The target is a RelE/ParE family toxin from a type II toxin-antitoxin system of Spirosomataceae. Its binding site combines a helix bearing nonpolar and charged side chains with neighbouring strands and loops.

Target sequence: MNQAKEVYWSALAKDTYADLLKYLLDNYPSEIAINLDEKVKNLINSLQYFDQLCPPSKVVKNYHKCVINKHNSLIYRINNNHIEIVAFIDNRSDFAY

The starting design is an 83-residue minibinder that meets the site mainly through its second and third helices: MTPEERAREAFRALMEVLDREGVDLGVEWPGKDRRPIIEYIIILMGAARDEDYSPEIRELARRFADALLEYRRAVVAEAYAAQ

A model of the two together, with the target as the first chain:
């Protein structure tokens, strides 16, 4: 296995992820938010070793979109030796396929 | 200045340069529903890092993205306070 790339979170990613977790905690049992957080952590860990894991975005050059679940996706980009988490988006947005 | 006023100033500055250079990023002011704020920030962050665009466009795209983020933070905060 190659060395893991460093991961950086954009301000937008931090904000949209916090919004997503708050929405889940406000509307569902806490297990839903916990399970999502675990899934996201596992996905980011995979991206650190397999940076082409998710398909490229059709909208922004060098961005990739990972579907997390029915409702949400993660946008990331690759820059040399690091992965930047760009945003968490609703799958019904213009960035959905 | 309010976050909205700062974002509108950054928008105007970017639109002037885009018009001068004949470039279209596919962004506009979000409108009253504010639905596209996140999507515009993503597009602008991409443009700010795209060497196909002039340095002036890249800098102004970054400024507008930052201003839109601050504006979105204010809109989200107001929405939660109203609940």
């Amino acid at each position: 296995m190659n060395q893991a790339k460093e991961v950086y979170w954009s301000a937008l990613a931090k904000d949209t992820y916090a919004d997503l977790l708050k929405y889940l905690l406000d509307n569902y049992p806490s297990e839903i938010a916990i399970n999502l957080d675990e899934k996201v952590k596992n996905l980011i860990n995979s991206l650190q070793y397999f940076d082409q894991l998710c398909p490229p975005s059709k909208v922004v050059k060098n961005y990739h979109k990972c579907v997390i679940n029915k409702h949400n996706s993660l946008i990331y980009r690759i820059n040399n030796n690091h992965i930047e988490i760009v945003a968490f988006i609703d799958n019904r947005s213009d960035f959905a396929y | 200045m309010t976050p909205e006023e700062r974002a509108r100033e950054a928008f105007r500055a970017l639109m002037e340069v885009l018009d001068r250079e004949g470039v279209d990023l596919g962004v506009e002011w979000p409108g009253k529903d504010r639905r596209p704020i996140i999507e515009y920030i993503i597009i602008l962050m991409g443009a700010a890092r795209d060497e196909d665009y002039s340095p002036e466009i890249r800098e102004l795209a970054r400024r507008f993205a930052d201003a839109l983020l601050e504006y979105r933070r204010a809109v989200v905060a107001e929405a939660y306070a109203a609940q």

All structures and effects described here come from computational prediction, and none has been confirmed by experiment.

## Variant 1: L69V

L69V, in the binder's third helix, is expected to hurt, so the starting design remains the running best. Leu69 rests against target Ala11 and Leu12, whereas the shorter valine only grazes Leu12. The binder also shifts, rearranging contacts elsewhere, which suggests that leucine's reach helps seat it.

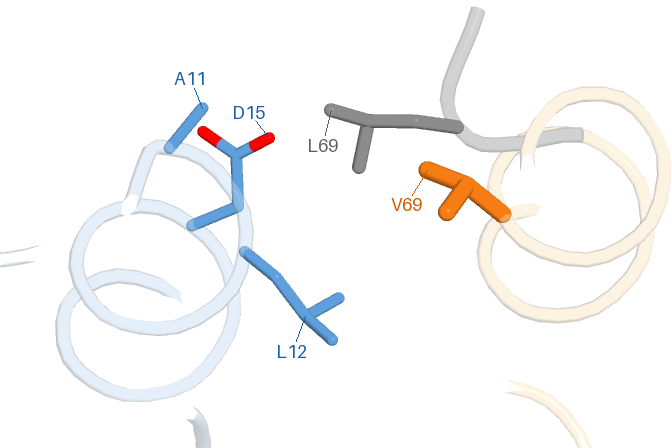
L69V beside target Ala11, Leu12 and Asp15, with the old side chain gray, the new one orange and target residues blue. In every panel, a dashed line is a polar contact in that particular model; some don't hold up in repeat predictions, and the text doesn't count them.

## Variant 2: Y80R

With Y80R, late in the third helix, the modelled interaction gets stronger, and the change is kept. Tyrosine lies against target Lys22. Arginine preserves that contact and adds a salt bridge to target Asp19, the likely source of the gain.

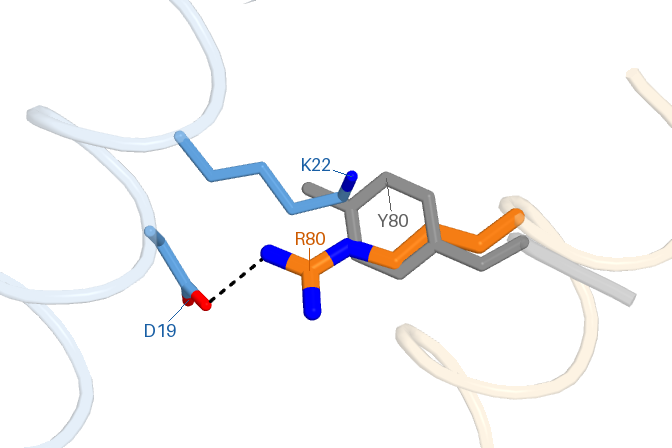
Y80R with target Asp19 and Lys22.

## Variant 3: R72Y

R72Y, also in the third helix, underperforms badly in silico and is dropped. Arg72 forms a salt bridge with target Asp19, which neutral tyrosine cannot reproduce. That loss may be responsible, but the variant cannot be placed reliably on the target, so its contacts are unknown.

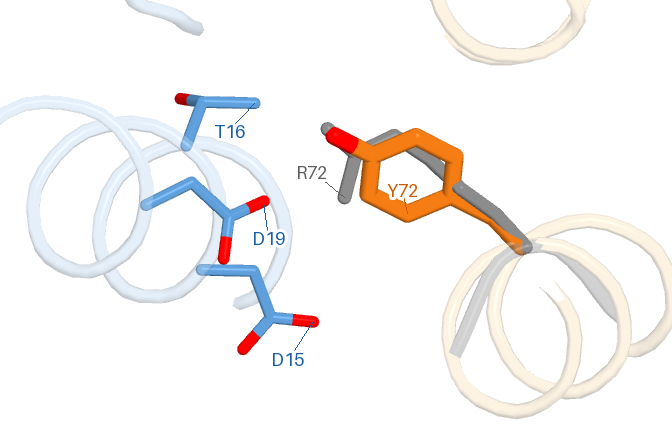
R72Y, superimposed on the earlier design's pose, near target Asp15, Thr16 and Asp19.

## Variant 4: R80K

R80K weakens the modelled interaction, and Arg80 stays. Lysine still touches target Lys22 but loses the salt bridge to Asp19. Positive charge alone seems insufficient: arginine's longer side chain and broad guanidinium group probably reach the carboxylate more easily.

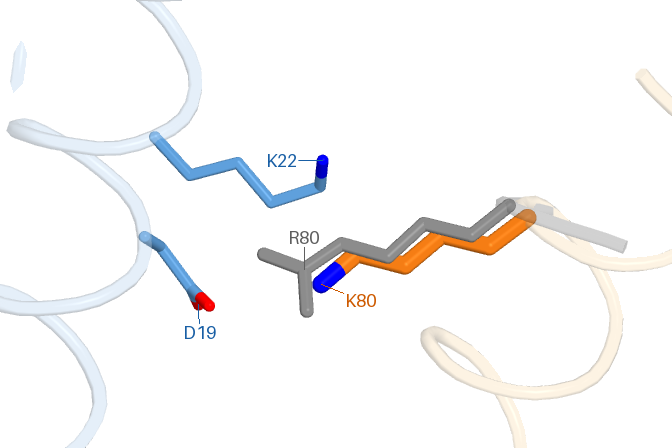
R80K with target Asp19 and Lys22.

## Variant 5: P36L

P36L, in the second helix, outperforms the running best by a wide margin in silico and is carried forward. Proline touches target Ser93, while leucine has no lasting contact with the target. Nearby, binder Glu39 now meets target Phe95, and binder Arg35 meets target Asp90, though it also approaches the like-charged Arg92. The benefit appears indirect, perhaps because removing proline's backbone constraint lets its neighbours settle.

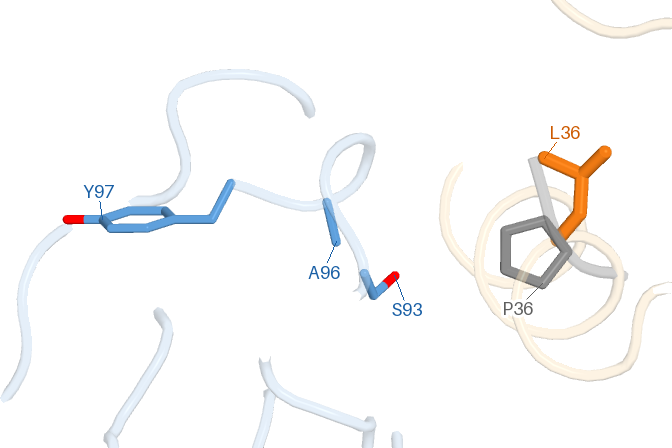
P36L near target Ser93, Ala96 and Tyr97.

## Variant 6: L36A

L36A leaves the modelled interaction essentially unchanged, and Leu36 is retained. Neither side chain steadily engages the target. Their equivalence suggests that the earlier gain owes more to losing proline than to acquiring leucine.

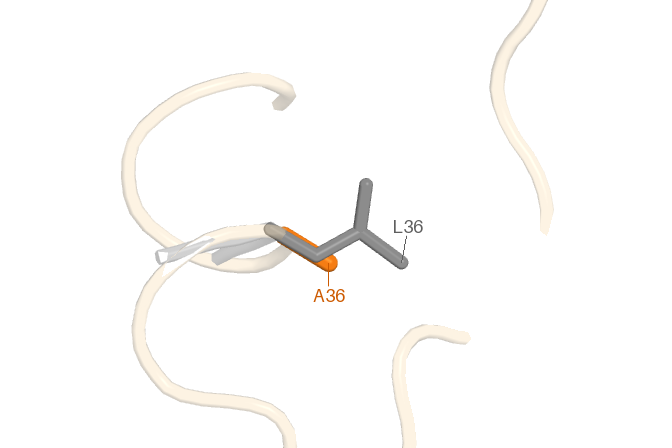
L36A, with no target residue close enough to be drawn.

## Variant 7: R73Y

The third-helix change R73Y is expected to hurt severely and is discarded. Arg73 pairs with target Asp15, whereas tyrosine finds no stable partner, and binder Arg35 also loses its packing against target Asp90. The salt bridge probably anchors the binder to this acidic part of the target helix.

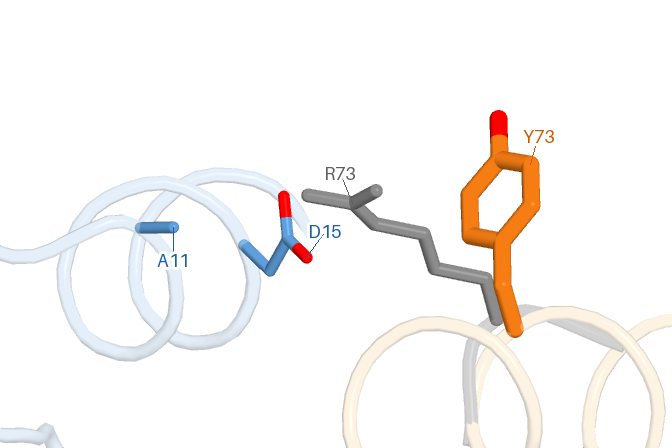
R73Y beside target Ala11 and Asp15.

## Variant 8: R72Y

R72Y, now made in the design carrying Leu36, underperforms in silico, so Arg72 remains. Tyrosine hydrogen-bonds to target Asp19 in place of the salt bridge, and binder Asp50 gains packing against target Lys61. A neutral hydroxyl seems an incomplete substitute for a charged partner.

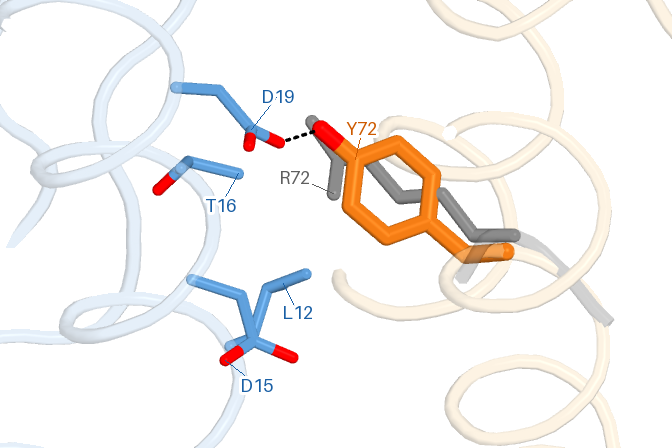
R72Y among target Leu12, Asp15, Thr16 and Asp19.

## Variant 9: R49Q

R49Q, at the end of the second helix, is expected to help and joins the running best. Arg49 forms a salt bridge with target Glu84 and a hydrogen bond with Tyr63, but lies against the target's positively charged Arg77. Glutamine gives up those bonds and hydrogen-bonds to Arg77 while still resting against it. The backbones of binder Ile42 and Met45 gain hydrogen bonds to target Tyr63 and Arg77, respectively, although binder Arg35 loses its packing against target Asp90. Relief of charge repulsion, together with the new bonds, plausibly outweighs the losses.

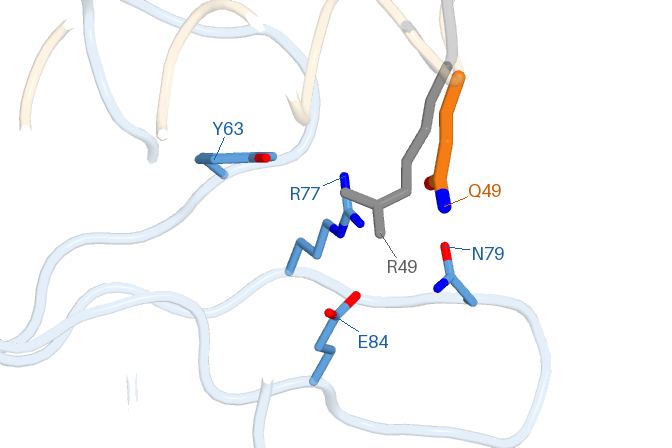
R49Q with target Tyr63, Arg77, Asn79 and Glu84.

## Variant 10: R72L

The modelled interaction gets much weaker with R72L, which is not kept. Leucine forfeits the salt bridge to target Asp19 and merely brushes Leu12, while the backbone hydrogen bonds from binder Ile42 and Met45 to the target disappear. As with tyrosine, the result points to a need for positive charge here.

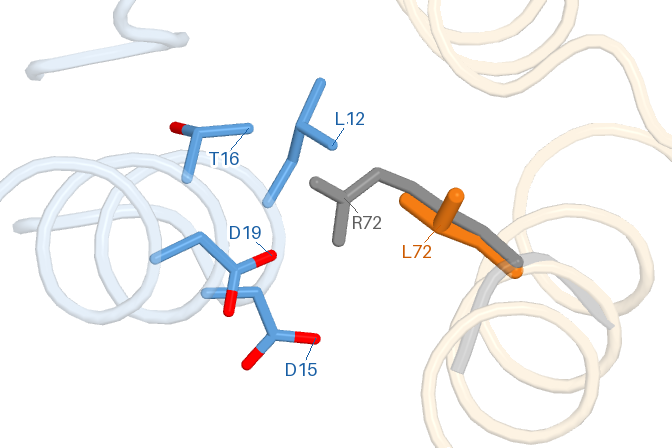
R72L among target Leu12, Asp15, Thr16 and Asp19.

## Variant 11: D50W

D50W, in the loop after the second helix, underperforms in silico and is set aside. Tryptophan leans on target Lys61, where aspartate makes a salt bridge. Binder Asp52 also loses its bridge to that lysine, and binder Ile42 its hydrogen bond to target Tyr63. Aromatic bulk apparently cannot replace the loop's charge pairing.

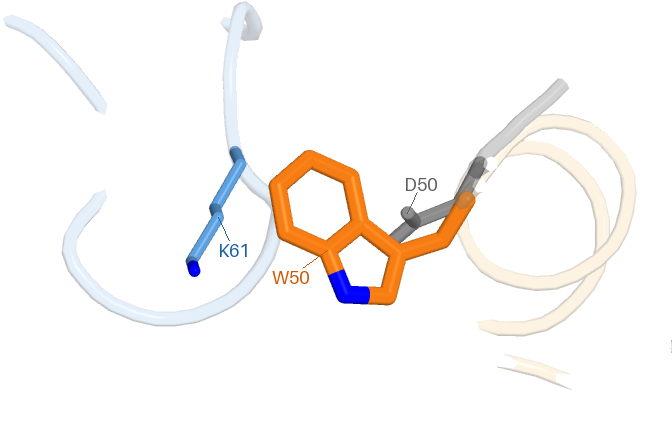
D50W beside target Lys61.

## Variant 12: G46E

G46E, in the second helix, is expected to hurt, and glycine stays. The Gly46 backbone hydrogen-bonds to target Tyr63; glutamate instead presses against Val60 and Tyr63. Binder Glu39 gains contact with target Asp94, but binder Ile42 and Asp52 lose their bonds to target Tyr63 and Lys61, respectively. A side chain here may prevent the helix from approaching closely.

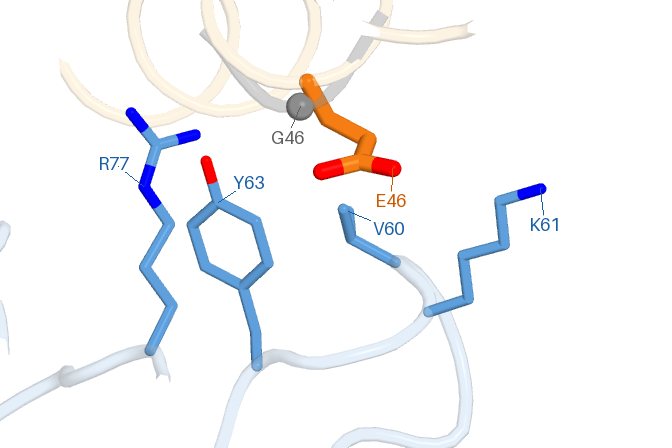
G46E with target Val60, Lys61, Tyr63 and Arg77.

## Variant 13: M45F

M45F, in the same helix, makes the modelled interaction weaker and is dropped. Met45 contacts target Val86 and hydrogen-bonds through its backbone to Arg77. Phenylalanine meets target Leu12 instead, and binder Ile42 loses its bond to target Tyr63. Flexible methionine probably fits the strand surface better than a rigid ring.

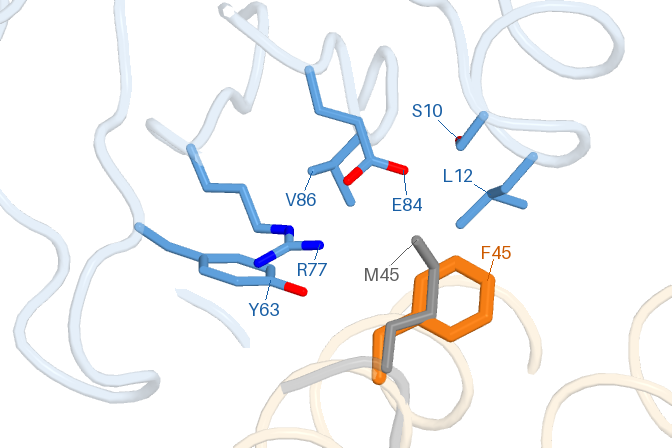
M45F among target Ser10, Leu12, Tyr63, Arg77, Glu84 and Val86.

## Variant 14: I43E

I43E, in the second helix, performs on a par with the running best in silico and is not adopted. Isoleucine only skims target Val60 and Tyr97, and glutamate only Val60. Binder Met45 gains packing against target Arg77 as binder Glu39 loses it against target Phe95. Position 43 seems peripheral enough to tolerate a charge.

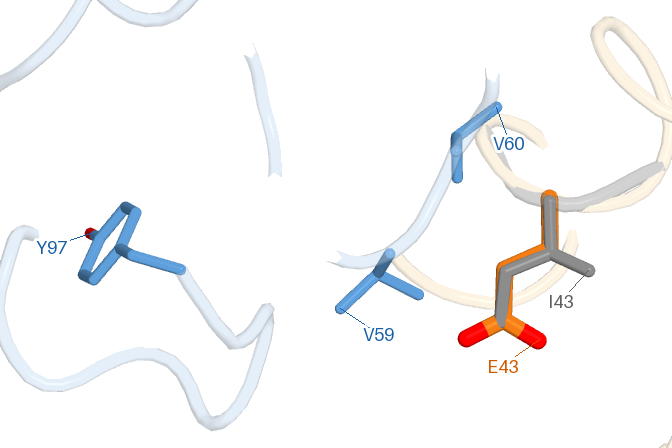
I43E near target Val59, Val60 and Tyr97.

## Variant 15: E39Q

E39Q, a helical turn earlier, is expected neither to help nor to hurt, so Glu39 remains. Glutamine loses the hydrogen bond to the backbone of target Phe95 but still lies against that residue. Neither the bond nor the negative charge appears essential.

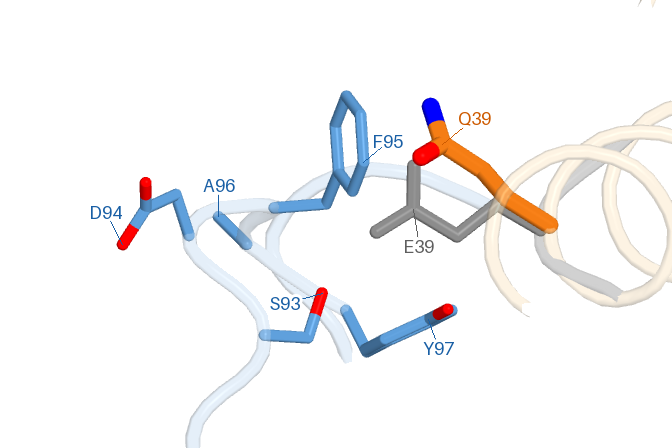
E39Q with target Ser93, Asp94, Phe95, Ala96 and Tyr97.

## Variant 16: G46Y

G46Y underperforms in silico, leaving the running best as it is. Tyrosine touches target Val60, Lys61 and Tyr63, and binder Glu39 gains a hydrogen bond to the backbone of target Asp94. However, binder positions 42 and 46 lose their backbone bonds to Tyr63, and binder Asp50 and Asp52 their salt bridges to Lys61. As with glutamate, added bulk seems to disrupt a close polar fit.

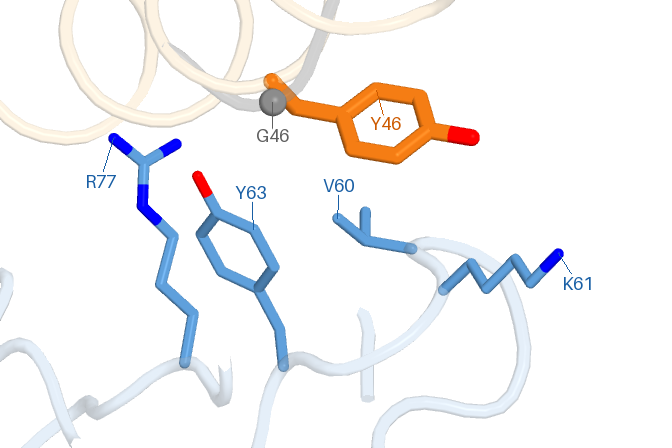
G46Y with target Val60, Lys61, Tyr63 and Arg77.

## What the target wants from a binder

The best design carries P36L, R49Q and Y80R. It far outperforms the starting design in silico, and its interface is predicted with confidence.

Final sequence: MTPEERAREAFRALMEVLDREGVDLGVEWPGKDRRLIIEYIIILMGAAQDEDYSPEIRELARRFADALLEYRRAVVAEARAAQ

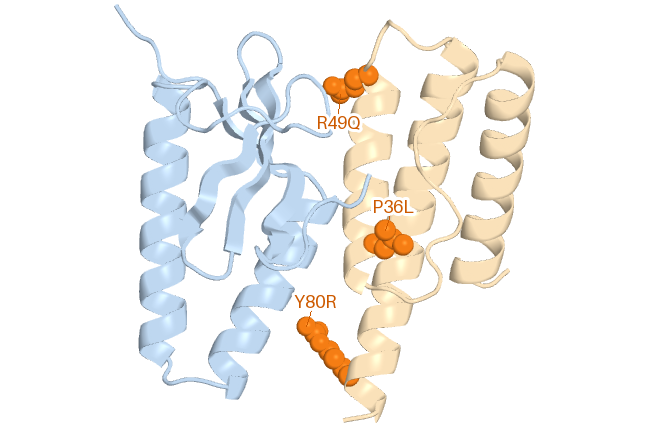
The final complex, with the target pale blue, the binder pale orange and the side chains changed by P36L, R49Q and Y80R as orange spheres.

Along the target helix, the predictions favor arginines at binder positions 72 and 80 facing Asp19, and at 73 facing Asp15. Beside them, binder Leu69 covers target Ala11 and Leu12, while flexible binder Met45 meets target Val86. Binder Ile38, Ile41 and Ile42 extend this nonpolar surface, and binder Arg35 pairs with target Asp90, though no variant tests these residues.

Near the target's strands and loops, the predictions favor glycine at binder position 46 against Tyr63, neutral, polar glutamine at 49 beside Arg77, and acidic residues at 50 and 52 around Lys61. Binder positions 39 and 43 tolerate the changes tried. On the binder, the predictions argue against proline at 36, arginine at 49, an aromatic ring at 45 or 50, bulk at 46, shorter side chains at 69 or 80 and, above all, loss of the positive charge at 72 or 73.